Ranking minibinder mutants against an HPr domain

The target is an HPr domain-containing protein from an unclassified member of Candidatus Omnitrophota, and the sequence used here may be just one domain of it. The site is a mostly helical surface that mixes hydrophobic and polar side chains.

Target sequence: MDKVEQEIVVNNIHGLHARPAALFVQIANKFDSAVQLEKDGDIVDGKSIIAVLSLGVTKGTRIKLMLEGDDANEAFMELRKFLEENNA

Starting binder, 68 residues: SNLGGLPPEQRREALEILGLRRGVIAEFEREIRKAAEDGDYASAEALRKLFANVLRVIEEFLQEVINQ

This is the structural model for those sequences.
Amino acid sequence: MDKVEQEIVVNNIHGLHARPAALFVQIANKFDSAVQLEKDGDIVDGKSIIAVLSLGVTKGTRIKLMLEGDDANEAFMELRKFLEENNA
Amino acid sequence: SNLGGLPPEQRREALEILGLRRGVIAEFEREIRKAAEDGDYASAEALRKLFANVLRVIEEFLQEVINQ
Repeated sequence: MDKVEQEIVVNNIHGLHARPAALFVQIANKFDSAVQLEKDGDIVDGKSIIAVLSLGVTKGTRIKLMLEGDDANEAFMELRKFLEENNA
Repeated sequence: SNLGGLPPEQRREALEILGLRRGVIAEFEREIRKAAEDGDYASAEALRKLFANVLRVIEEFLQEVINQ
């Protein structure tokens, strides 16, 4: 059981609103690991699009990406890449 | 009309988007129902508007893959 926890500054110009949130959830759903996001003490399920949208993440927001499971390292690499890429 | 004519990689990607769509629909329908059952009609309406927007975005993803 692998566990990865790291703070990431979101670089997407649109943060995690509708389109980036859907893409994040799509990526997260490819993995069996539990995926959580934390912002300002609020922890949400990273596989729930409503929960991800509720965080109110904008460009430059510092969030904590937390993963636990057998594929946690692979999930982390893909989700970190997505969060740090500046995709319009 | 169907995914059968797509190259294998595009077909796989389209199927993943359809899975996302199914999950999103289920999540929103569940949360809207909860809000309505609790009499929180303002939250139910806000969720319906958010659902329409998210669903539109997912349909656009699907079309981008199919029309490559």

One part of the target's site includes Ala18, Arg19, Ala22, Leu23, Val25, Gln26 and Asn29, and the other includes Ser48, Ile49, Ile50, Ala51 and Leu53. The binder faces them with two helices. Every structure here is predicted, and every ranking is computed from the modelled interface rather than measured. Each mutant is made from the running best and compared with it.

1. What does methionine in place of Phe61, on the binder's second helix, do? Prediction: the mutant ranks far higher and becomes the running best. Phe61 lies against the target's Arg19, Ala22 and Leu23. Met61 keeps Arg19 and Leu23, and elsewhere a backbone hydrogen bond forms between binder Glu16 and target Gln26. A slim, flexible hydrophobic chain may let the helices settle more comfortably than a rigid ring does.

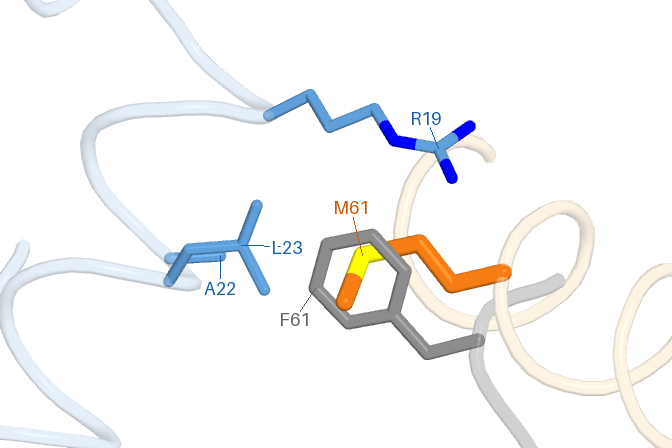
Methionine (orange) in place of Phe61 (gray), with the target's Arg19, Ala22 and Leu23 in blue. In every panel, a dashed line is a polar contact in that particular model; some don't hold up in repeat predictions, and the text doesn't count them.

2. How does valine in place of Met61 fare? Prediction: it ranks far lower, so methionine stays. Val61 reaches target Arg19 but not Leu23, and target Gln26 loses both its hydrogen bond with binder Glu16 and its packing with binder Leu20. Valine is hydrophobic too, but probably too short to fill this space.

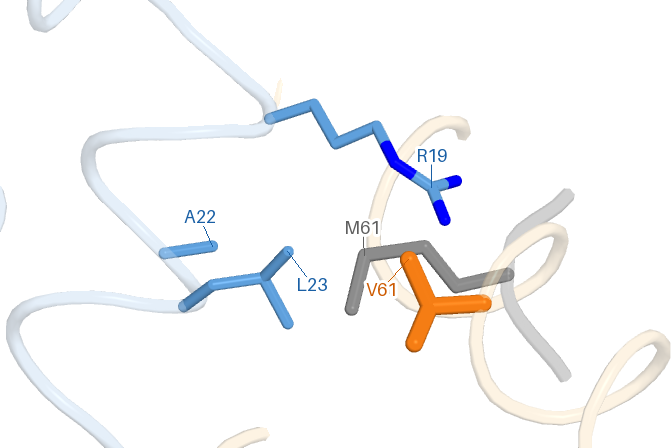
Valine in place of Met61, beside the target's Arg19, Ala22 and Leu23.

3. What follows from serine in place of Glu16 and serine in place of Asp38, both on the binder's first helix? Prediction: the pair ranks higher, and both mutations carry forward. Ser16 only grazes target Gln26, with which Glu16 has a backbone hydrogen bond, but binder Glu13 now hydrogen-bonds to that glutamine. Binder Met61 loses contact with target Arg19, and position 38 has no lasting contact either way. The new hydrogen bond or the reduced negative charge may help, but neither mutation can be credited alone.

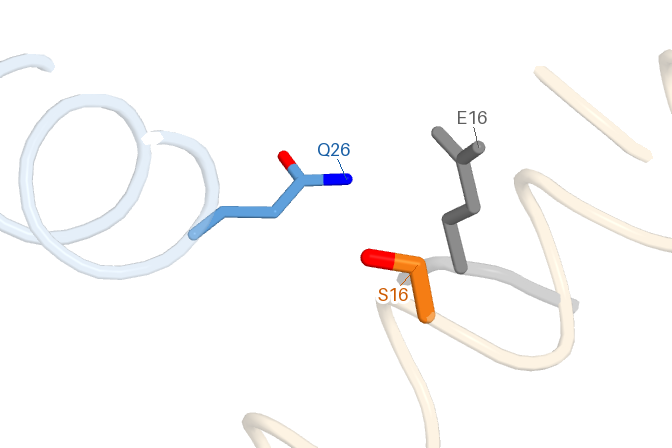
Serine in place of Glu16, with the target's Gln26.

4. Does tryptophan in place of Glu31, on the binder's first helix, change the ranking? Prediction: it ranks about the same, and Glu31 stays. Both side chains rest against target Ile50, so the large ring finds no new partner.

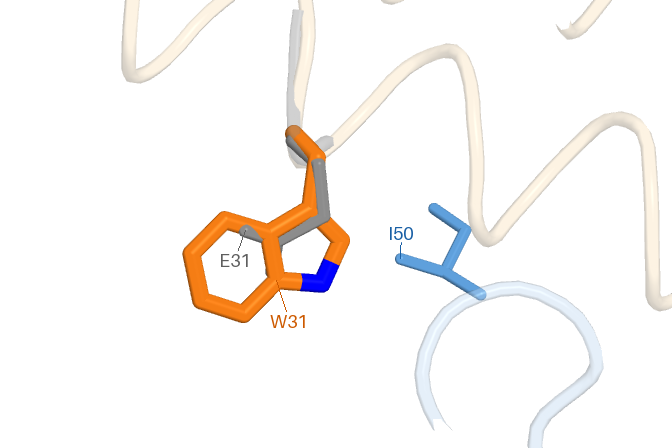
Tryptophan in place of Glu31, with the target's Ile50.

5. And aspartate in place of Glu31? Prediction: the rank hardly moves, and the running best stands. The shorter acid still meets target Ile50. Taken with the tryptophan result, this suggests a contact that is tolerant of both size and charge.

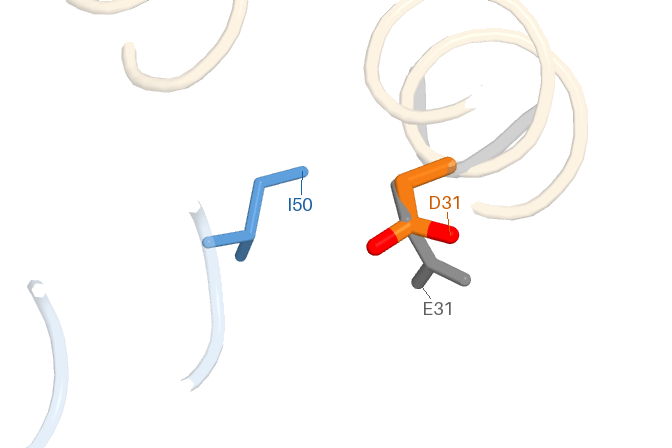
Aspartate in place of Glu31, with the target's Ile50.

6. What about phenylalanine in place of Leu20 on the binder's first helix, with isoleucine in place of Asn53 on its second? Prediction: the mutant ranks about level, and neither mutation is kept. Phe20 covers the target's Ala22, Val25 and Gln26 as leucine does, while position 53 still only brushes target Ala18. Binder Glu13 loses its hydrogen bond to Gln26. The added hydrophobic bulk brings no evident gain, though opposing effects could cancel.

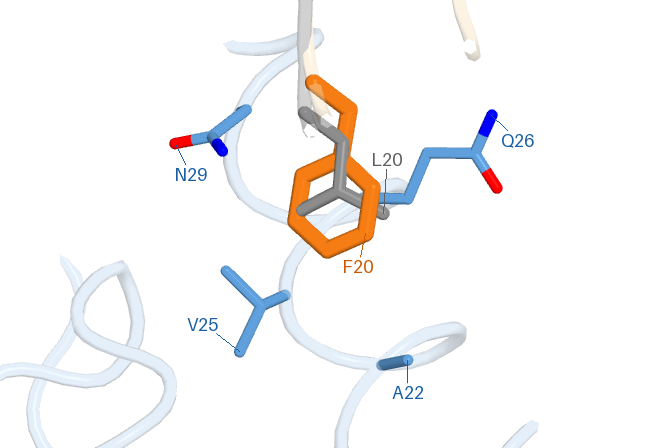
Phenylalanine in place of Leu20, with the target's Ala22, Val25, Gln26 and Asn29.

7. How does the binder take tyrosine in place of Glu27, on its first helix? Prediction: it ranks far lower, and Glu27 stays. The glutamate sits against the target's Ser48 and Ile50, hydrogen-bonding to Ser48 and to the backbone of Ile49 and Ile50. With tyrosine, the binder cannot be placed reliably on the target. A carboxylate is well suited to accepting hydrogen bonds from a hydroxyl and neighbouring backbone amides, an arrangement that a bulky phenol probably cannot reproduce.

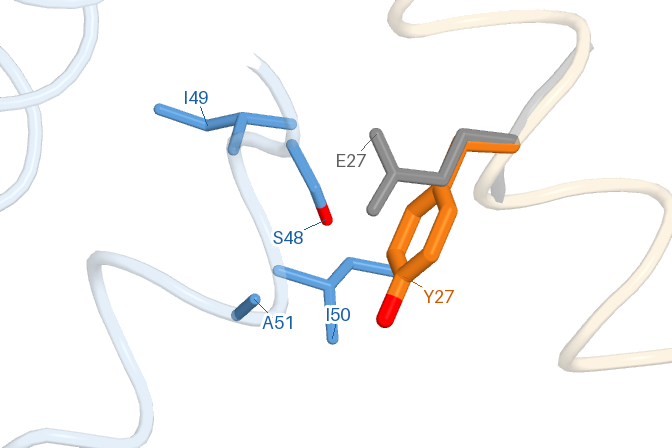
Tyrosine in place of Glu27, laid onto the earlier design's pose, with the target's Ser48, Ile49, Ile50 and Ala51.

8. What comes of methionine in place of Ile58 together with tryptophan in place of Met61, both on the binder's second helix? Prediction: this combination ranks lower and is dropped. Position 58 skims target Ala22 before and after. Trp61 keeps target Leu23 and adds Arg19, but the binder's Glu13, Leu20 and Val57 lose their contacts with the target's Gln26, Val25 and Arg19, respectively. The large ring might disturb the fit, although either mutation could be responsible.

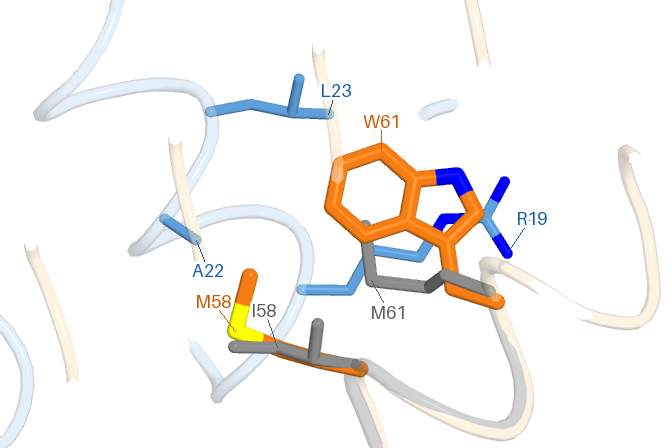
Tryptophan in place of Met61 and methionine in place of Ile58, with the old binder laid onto the new pose beside the target's Arg19, Ala22 and Leu23.

9. Where does leucine in place of Glu27 land? Prediction: far lower than the running best, which keeps its glutamate. No trustworthy placement emerges, so new contacts cannot be read. Leucine could in principle suit target Ile50, but its side chain cannot hydrogen-bond to Ser48 or the adjacent backbone. Since leucine is much smaller than tyrosine, the missing carboxylate seems the likelier common cause.

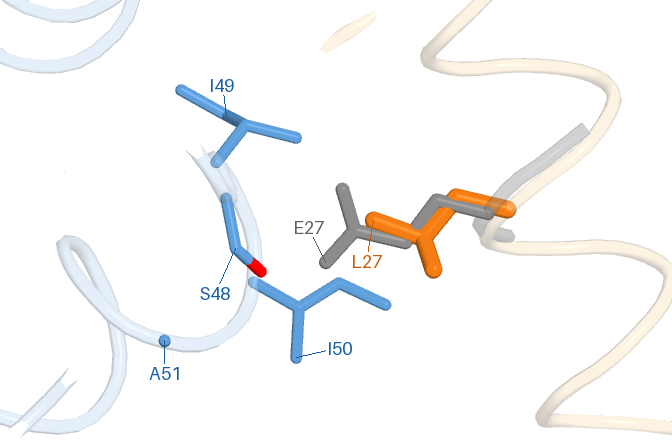
Leucine in place of Glu27, with the target's Ser48, Ile49, Ile50 and Ala51.

10. What is the effect of arginine in place of Ser43, on the binder's second helix? Prediction: the mutant ranks higher and takes over as the running best. Neither residue holds a steady contact with the target, so the contacts do not explain the gain. Arginine's greater helix propensity or its positive charge might contribute.

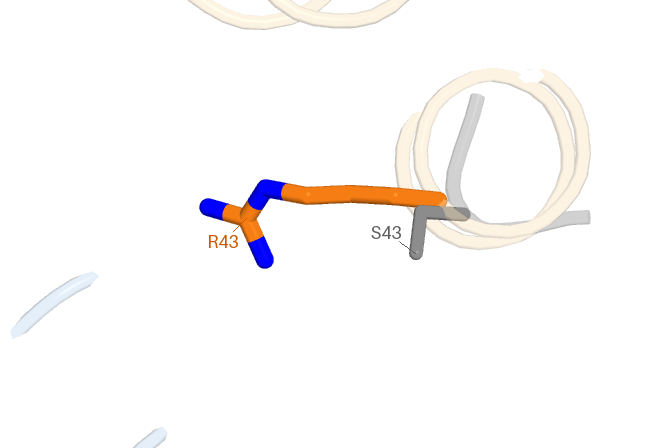
Arginine in place of Ser43, with no target residue near enough to draw.

11. How about glutamate in place of Leu15, on the binder's first helix? Prediction: the ranking is essentially unchanged, and Leu15 stays. Neither side chain engages the target consistently, which may be why such a sharp change in chemistry is tolerated.

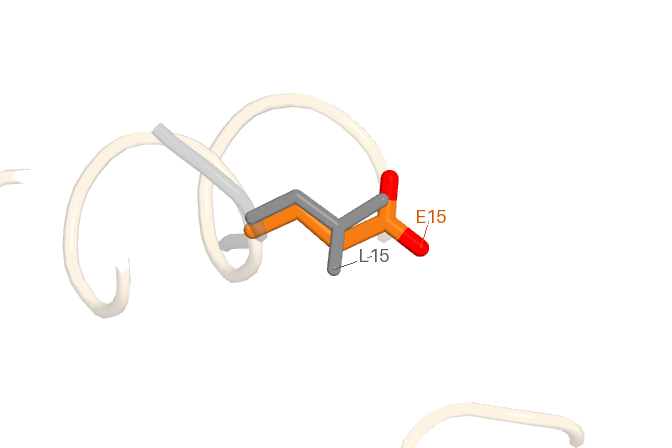
Glutamate in place of Leu15, with no target residue close enough to show.

12. What happens with aspartate in place of Glu64, on the binder's second helix? Prediction: it ranks about equal and is not carried forward. Asp64 preserves the salt bridge to target Arg19, and binder Met61 regains contact with that arginine. Either acid appears able to reach the long, flexible, positively charged side chain.

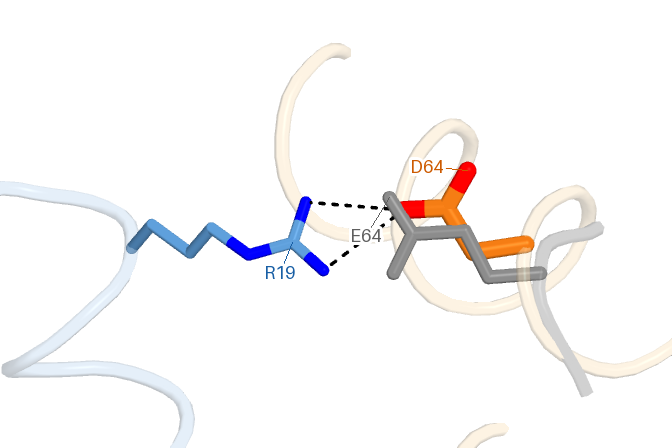
Aspartate in place of Glu64, with the target's Arg19.

13. What does methionine in place of Ile58 do on its own? Prediction: the mutant ranks lower, so isoleucine remains. Ile58 makes glancing contact with target Ala22, which Met58 does not sustain. That small loss hardly explains the result, and isoleucine may instead support the binder's own packing. The drop in mutant 8 therefore cannot simply be blamed on tryptophan.

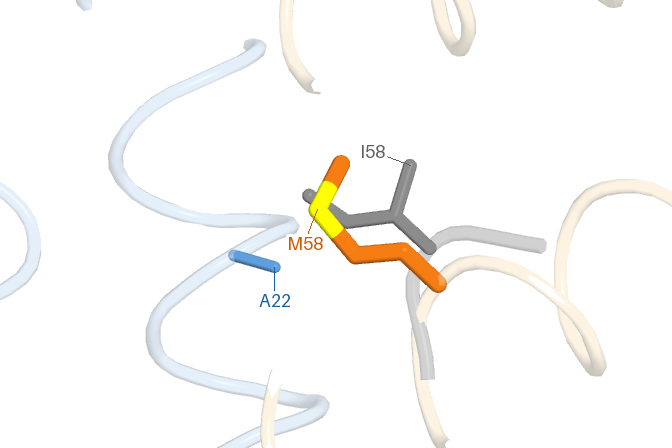
Methionine in place of Ile58, with the target's Ala22.

14. How does glutamine in place of Glu60, on the binder's second helix, compare? Prediction: the two rank much alike, and Glu60 is retained. The glutamate only just reaches target Arg19, and glutamine has no lasting contact. A charge at this fringe position seems to add little.

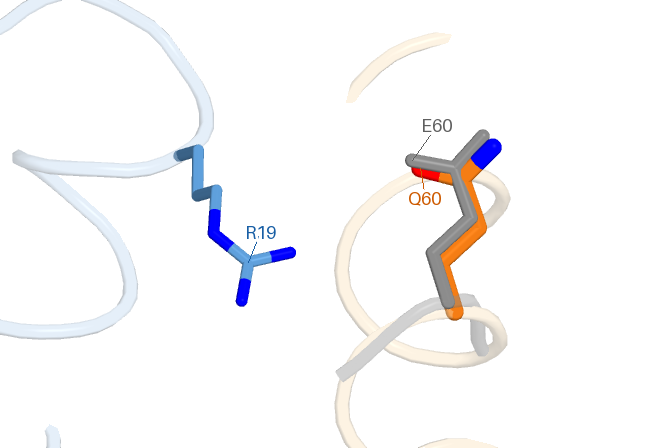
Glutamine in place of Glu60, with the target's Arg19.

15. What results from glutamate in place of Met61? Prediction: this mutant ranks far lower and is set aside. In the running best, Met61 nestles against the target's Ala22 and Leu23, whereas glutamate leaves the binder's placement uncertain. Even with target Arg19 nearby, pressing a charge against this nonpolar patch is probably costly.

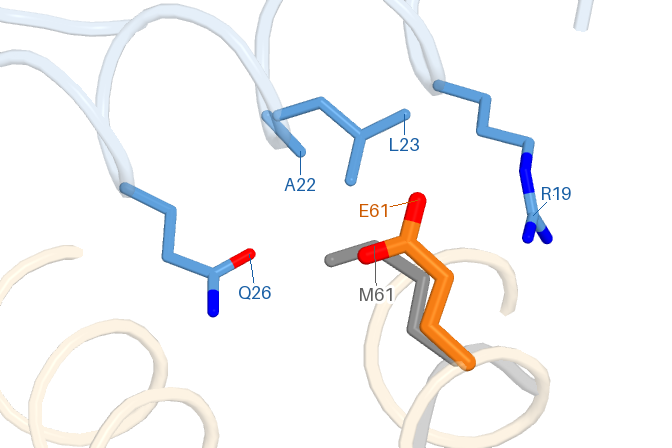
Glutamate in place of Met61, laid onto the earlier design's pose, with the target's Arg19, Ala22, Leu23 and Gln26.

16. Where does isoleucine in place of Met61 rank? Prediction: about level with the running best, so methionine stays. Ile61 keeps target Leu23 and trades Ala22 for Arg19, while binder Glu13 loses its hydrogen bond to target Gln26. Isoleucine branches like valine but is one carbon longer, which suggests that valine's problem is reach rather than branching.

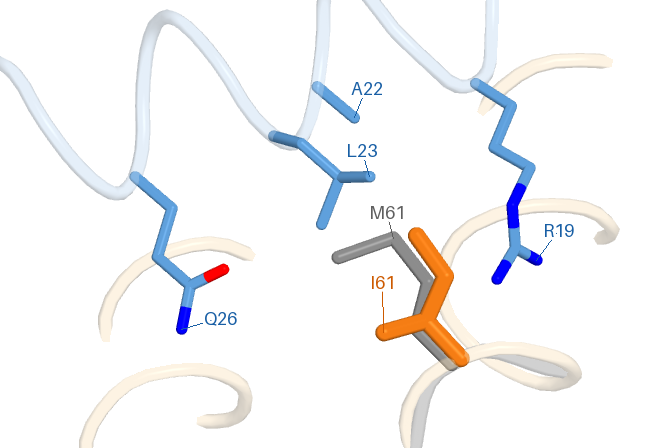
Isoleucine in place of Met61, with the target's Arg19, Ala22, Leu23 and Gln26.

The best design overall is mutant 10, which carries serine in place of Glu16 and of Asp38, arginine in place of Ser43 and methionine in place of Phe61. It ranks far higher than the start, and its interface is predicted with confidence.

Final binder: SNLGGLPPEQRREALSILGLRRGVIAEFEREIRKAAESGDYARAEALRKLFANVLRVIEEMLQEVINQ

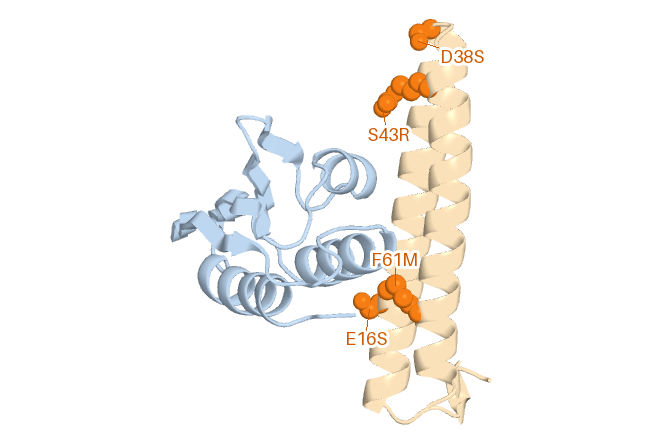
The whole final complex, with the target pale blue, the binder pale orange and the side chains that differ from the start as orange spheres.

What, then, does this target want? Around its Ser48, Ile49 and Ile50, the predictions favor glutamate at binder position 27, hydrogen-bonded to the serine and the backbone. Hydrophobic contacts, untested by mutation here, surround it: binder Val24 and Val54 meet target Ile49, binder Phe28 and Leu47 meet Ile50, and binder Leu50 meets Leu53.

Across the rest of the site, the predictions favor a medium-sized hydrophobic side chain at binder position 61, methionine or isoleucine, that reaches target Leu23. Binder Leu20 covers the target's Ala22, Val25 and Gln26, and binder Val57 lies against Ala18 and Arg19. Either acid at binder position 64 pairs with Arg19, and in the final model the binder's Glu13 and Ser16 both hydrogen-bond to Gln26. The rankings also favor the binder's Ile58, Arg43 and the Ser16 and Ser38 pair, while positions 15, 31 and 60 tolerate the changes tried. They argue against tyrosine or leucine at 27, methionine at 58, and a short, acidic or phenylalanine side chain at 61.